# A minibinder against a TerB family protein

The surface we are covering belongs to a TerB family tellurite resistance protein from a Bacteroidota bacterium. It is a loop bearing exposed phenylalanines, flanked by helices rich in charged side chains. All structures and outcomes here are computed rather than measured.

Here is the target: MEQKDYILREVEKIGVMLQYLLGKMMPAKSVEEKKDISEEINNELFENIGYDIRSLLKIQKKEFNEIFKYNKGFNLENIELLAELLYKISQKKLNNSKEILQKSLELYEFVNKAGKTFSFDREKQIDKIKNEL

And here is our 80-residue starting binder: MTLEEQFEELKQQQMVIMKKFAEENGMTEDEYIFKYYMSDARDNGPGPREGMEPEARRAFDELQAQAQVVFEQILAAEAQ

Computed backbone of the complex, before any changes:
Amino acid sequence: MEQKDYILREVEKIGVMLQYLLGKMMPAKSVEEKKDISEEINNELFENIGYDIRSLLKIQKKEFNEIFKYNKGFNLENIELLAELLYKISQKKLNNSKEILQKSLELYEFVNKAGKTFSFDREKQIDKIKNEL
Amino acid sequence: MTLEEQFEELKQQQMVIMKKFAEENGMTEDEYIFKYYMSDARDNGPGPREGMEPEARRAFDELQAQAQVVFEQILAAEAQ
């Protein structure tokens, strides 16, 4: 009972953090006053999941099962949110944008294989990423 | 036709429906995806397609069900 409540709180915490960061990436927002949001993203990610962008890039796809098994807040929904966040970051065309885009693809494909649930929107995003690489 | 080709065709048929729906709402395809994918991320489904004509929704959902079967077959073939 208490372990289930802890896991649900961790899932919610990570989901809220990822959705907050995704909101900062929305094109409708003014970006002139938010010129350097990358440091905020790295700080929030590191504080909440123990990885910043650079360290996420170092994770090999074969390690995903092990890493996400030990981070109880990562359900498939949160992993997909992380994939979308990396996609949005890659679109800023900063350093390592292709590596970030590749990592986004790997996370989306992980959600496919682990969840075995077809999603039209996820597949459209995967195809879009494959065409950009 | 390979499983991959069947899968791609089903996705393209869903795309035709989504393009028409986006146009009916005054949006480009990219504006629709950005708006609705973000709002539906927690469900991981086809999105909130709110206001879609019932016949179009049924066609989309039937394609979704067919694509799920092909998708599972692709995953099973990769596991062998």

The binder's first and third helices gather around target Phe118 and Phe120. Its second helix reaches target Glu80, Glu84 and Lys124, and the loop that follows approaches target Asp121.

## M38Q/D61E/Q64H

With M38Q/D61E/Q64H, we expect binding to stay about level with the start. In the second helix, Gln38 keeps methionine's contact with target Glu84 but loses Leu22. In the third, His64 rests on target Phe118 without glutamine's backbone hydrogen bond, and position 61 makes no lasting contact either way.

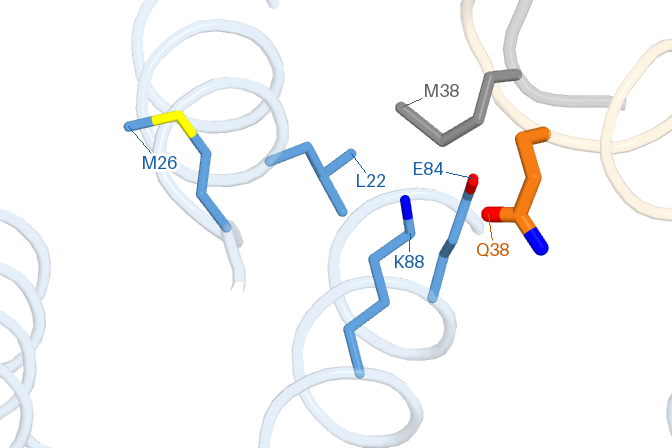
M38Q beside target Leu22, Met26, Glu84 and Lys88, with the old side chain gray, the new one orange and target residues blue. The close-ups each come from a single predicted structure, whose polar contacts are dashed; only those that persist from model to model count as bonds in the text.

## M18I/P46Y/R49K

M18I/P46Y/R49K leaves predicted affinity much as it was. Ile18, in the first helix, covers target Phe120 as methionine did. The binder shifts, and in its loop Tyr46 gains a hydrogen bond to target Glu77 while Lys49 drops arginine's salt bridge to Asp121. Gains and losses may cancel.

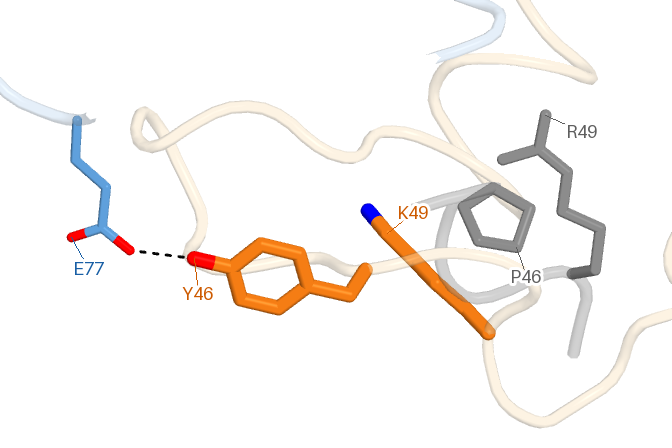
P46Y and R49K with target Glu77, the old binder laid onto the new pose.

## D43R/Q64H

The modelled grip of D43R/Q64H tightens, and this becomes the best design so far. Loop residue Arg43 lies against target Gln19, where aspartate made no steady contact. His64 this time keeps both the packing and the backbone hydrogen bond at target Phe118. Arginine's longer reach may help, but neither change is tested alone.

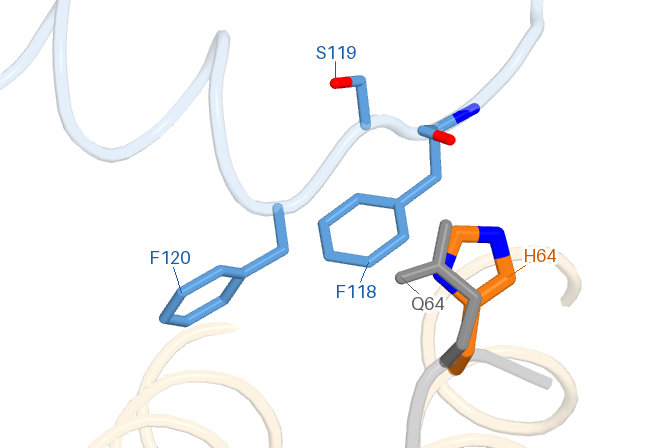
Q64H beside target Phe118, Ser119 and Phe120.

## F34L/P48M

F34L/P48M makes little difference to predicted binding. The binder's Phe34 and Pro48 only graze target Lys88 and Asp121, and their replacements find no steady partner. Arg49 loses its salt bridge, while Tyr32 settles against target Asp121, perhaps compensating.

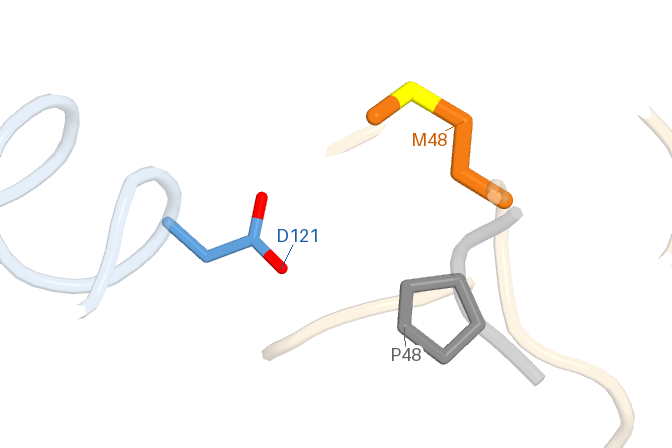
P48M near target Asp121.

## E29D/Y32S

The predicted effect of E29D/Y32S, both in the second helix, is a large reduction in binding. Glu29 lies along target Lys124 and pairs with its charge; aspartate, a carbon shorter, does neither. Ser32 gives up tyrosine's light touch on target Asp121. The binder shifts, and Tyr37 leaves target Glu80. Charge without reach may be insufficient here.

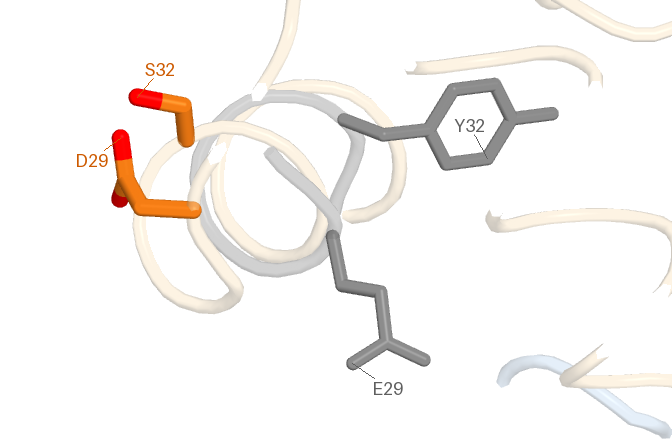
E29D and Y32S, the old binder laid onto the new pose, with no target residue near enough to draw.

## D30E/R43Y

With D30E/R43Y, binding is expected to fall below the best design so far. Asp30, in the second helix, forms a salt bridge with target Lys128, which the longer glutamate merely brushes. Tyr43 loses arginine's contact with target Gln19. So extra length does not automatically improve a charge pair.

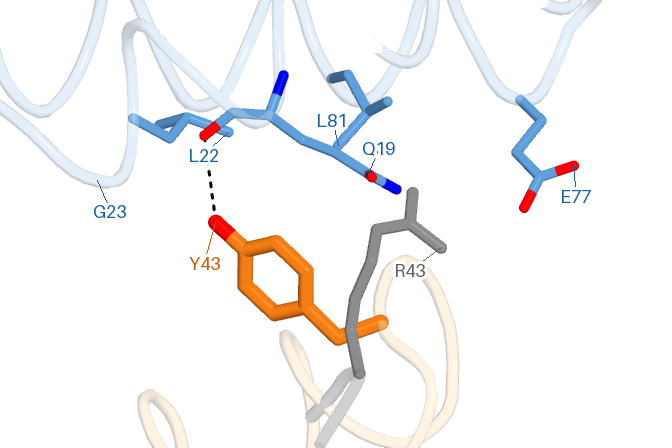
R43Y with target Gln19, Leu22, Gly23, Glu77 and Leu81.

## M38Q/D40N/N44H

M38Q/D40N/N44H lowers predicted affinity. In the best design so far, Met38 nestles among target Glu84, Tyr87, Lys88 and Gln125, and its backbone hydrogen-bonds to Lys88. The more polar glutamine keeps only glancing contacts. In the loop, position 40 stays marginal, position 44 stays clear of the target, and Arg43 leaves target Gln19.

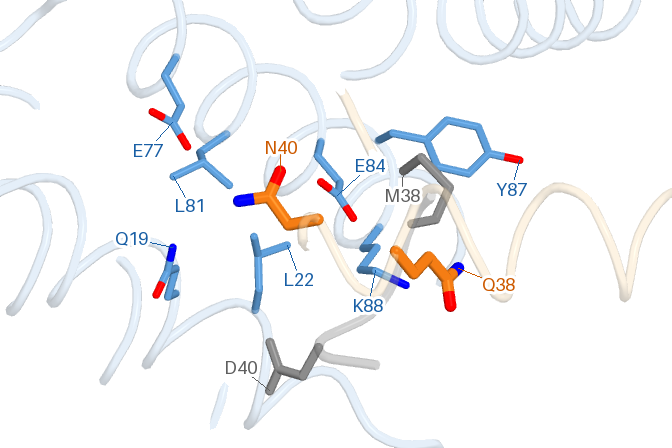
M38Q and D40N with target Gln19, Leu22, Glu84, Tyr87 and Lys88.

## M38Q/D40N/P46D

The modelled grip of M38Q/D40N/P46D neither tightens nor loosens appreciably. Gln38 again gives up methionine's packing, so that loss need not be costly. Asn40 and Asp46 make no steady contact, but the binder's Ile33 now meets target Phe120, and its Phe34 meets Lys124 and Gln125, which may restore the balance.

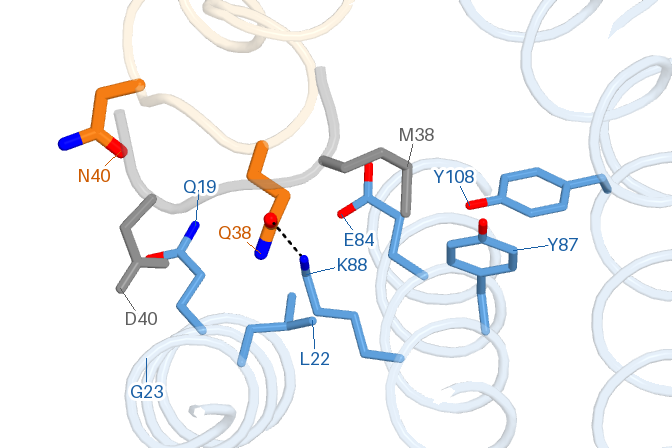
M38Q and D40N with target Gln19, Leu22, Gly23, Glu84 and Lys88.

## M38Q/D40N/R43G

For M38Q/D40N/R43G, the prediction is a loss of binding. Gln38 only skims target Leu22, Asn40 has no partner, and Gly43 has no side chain to offer target Gln19. Arg49 also loses its bridge to target Asp121, possibly because glycine makes the loop more flexible.

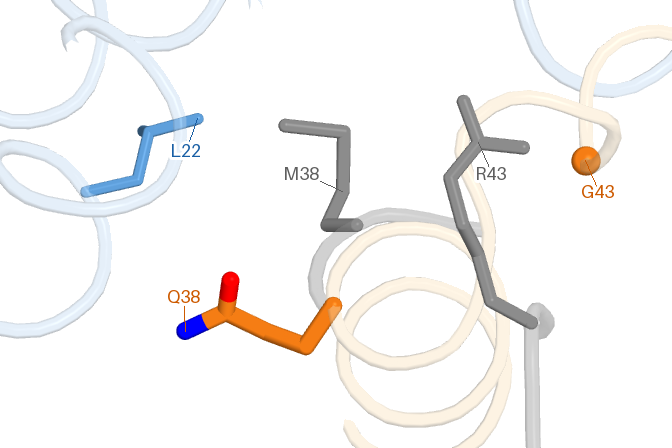
M38Q and R43G near target Leu22, the old binder laid onto the new pose.

## Q14M/D30S

The computed effect of Q14M/D30S is a steep drop in binding. Met14, in the first helix, packs against target Phe118 and Phe120 just as glutamine does. Neutral Ser30 cannot keep the salt bridge to target Lys128. That loss is a plausible cause, though His64 also loses its hydrogen bond to the target backbone.

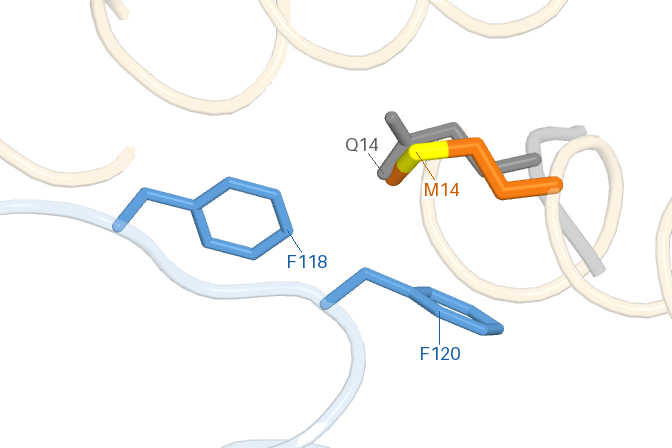
Q14M against target Phe118 and Phe120.

## M38Q/P46D/P48A

With M38Q/P46D/P48A, binding is expected to increase, and we carry this variant forward. Gln38 trades methionine's contacts for a hydrogen bond to the backbone of target Gln19, a use for its amide not seen earlier. Neither Asp46 nor Ala48 holds the target, but removing both prolines may let the loop resettle. The binder's Tyr32 and Ile33 gain target Asp121 and Gln125, respectively, while Arg43 leaves Gln19. The credit belongs to the combination.

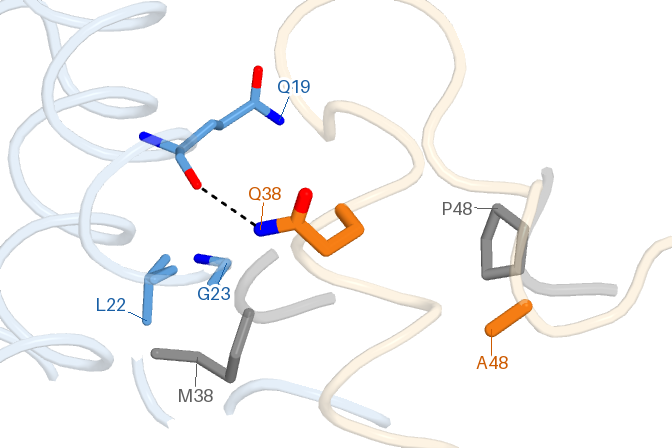
M38Q and P48A with target Gln19, Leu22 and Gly23, the old binder laid onto the new pose.

## F7H/S39F

F7H/S39F sharply weakens predicted affinity. In the first helix, His7 keeps phenylalanine's contacts with target Phe118 and Glu123, though its ring is more polar. In the second, Ser39 just reaches target Gln19, while bulky Phe39 finds no partner. The binder shifts, losing Tyr32's hold on target Asp121. The contacts don't reveal which change is responsible.

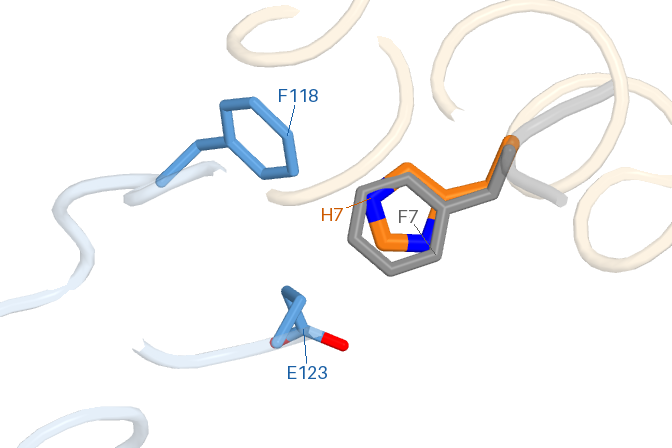
F7H beside target Phe118 and Glu123.

## Y37Q/R42N

The modelled grip of Y37Q/R42N loosens. Tyr37, in the second helix, hydrogen-bonds to target Glu80 and Tyr108 and lies against Leu81 and Glu84. Loop residue Arg42 bridges to target Glu12 and covers Gly15 and Leu81. The smaller, neutral amides keep none of this firmly, and the binder shifts. Ring, reach and charge probably all contribute.

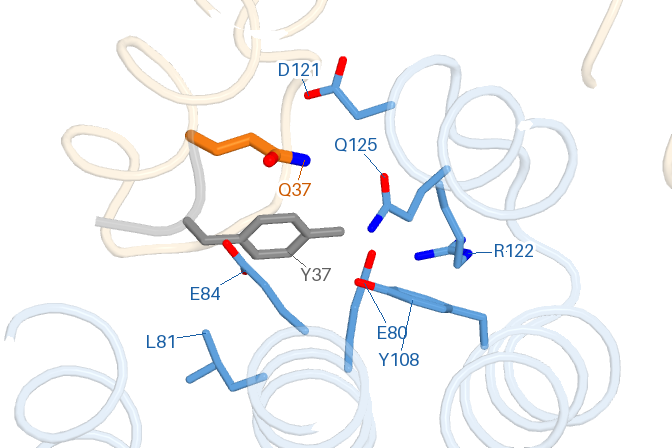
Y37Q with target Glu80, Leu81, Glu84, Tyr108 and Asp121.

## R42T/F71I

R42T/F71I brings a large predicted loss, and the complex cannot be modelled reliably, so the new contacts are unknown. Threonine lacks the charge Arg42 offers target Glu12. In the third helix, isoleucine replaces the flat ring that spans target Asn112 and Lys116 through Phe118. Either could matter.

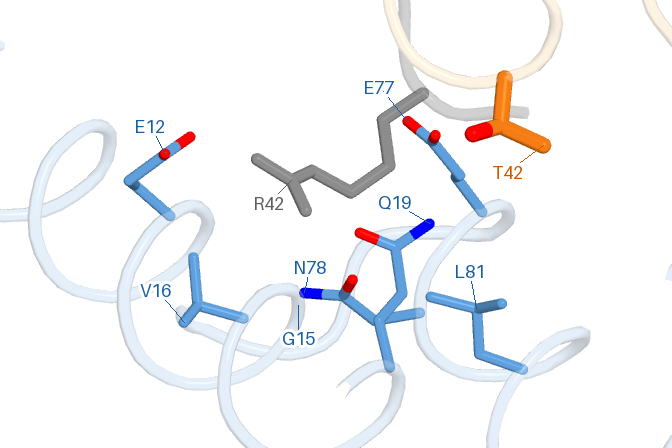
R42T with target Glu12, Gly15, Gln19 and Leu81, the variant laid onto the earlier design's pose.

## F34N/H64M

The predicted effect of F34N/H64M is weaker binding. Phe34 now rests on target Gly23, where the missing side chain leaves room for a ring; Asn34 loses that contact. Met64 still meets target Phe118, as histidine does. The binder shifts, bringing its Asp46 near target Asp121, where like charges may repel.

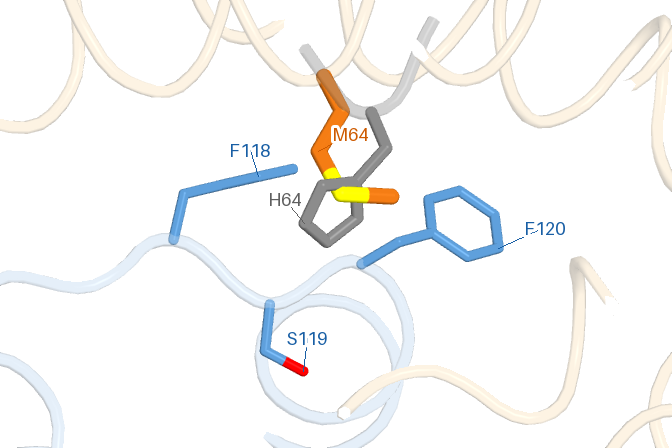
H64M beside target Phe118, Ser119 and Phe120.

## R43L/E72D

With R43L/E72D, we expect binding to decrease. Position 43 only brushes target Glu77, and position 72, in the third helix, only brushes target Lys116, before and after. Those contacts explain little, although elsewhere Tyr32 loses target Asp121 and Ile33 loses target Gln125.

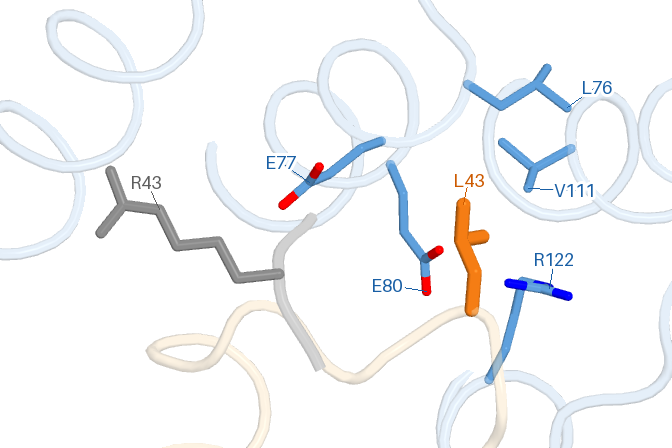
R43L with target Leu76, Glu77, Glu80, Val111 and Arg122, the old binder laid onto the new pose.

## What this target wants

The best design overall carries M38Q/D43R/P46D/P48A/Q64H and is predicted to bind far better than the start: MTLEEQFEELKQQQMVIMKKFAEENGMTEDEYIFKYYQSDARRNGDGAREGMEPEARRAFDELHAQAQVVFEQILAAEAQ

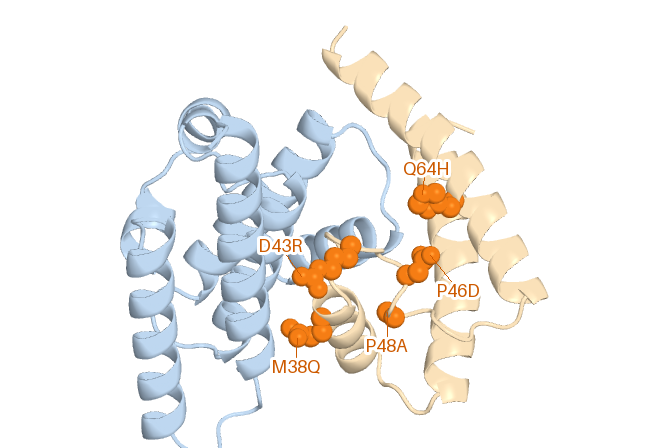
The final complex, target pale blue and binder pale orange, with side chains that differ from the start as orange spheres.

The predictions favor a largely nonpolar cradle for the target's phenylalanines: binder Phe7, His64, Ala67 and Phe71 around Phe118, and Met15, Met18 and Phe60 around Phe120. Binder Gln68 adds hydrogen bonds to that loop's backbone.

Around the cradle, they favor opposite charges of suitable length: binder Lys11 with target Glu123 and Asp127, Glu29 with Lys124, Asp30 with Lys128, and Arg42 with Glu12. Binder Tyr32 and Tyr37 supply both packing and hydrogen bonds, to target Asp121 and Glu80 respectively. Gln38 is favored alongside Asp46 and Ala48, and arginine at 43 despite its slight final contact.

They argue against shortening or neutralizing the charges at binder positions 29 and 42, altering Asp30, giving up the rings at 37 and 71, or pairing a more polar position 7 with a bulky 39. Since every variant combines changes, each single-position lesson remains an inference.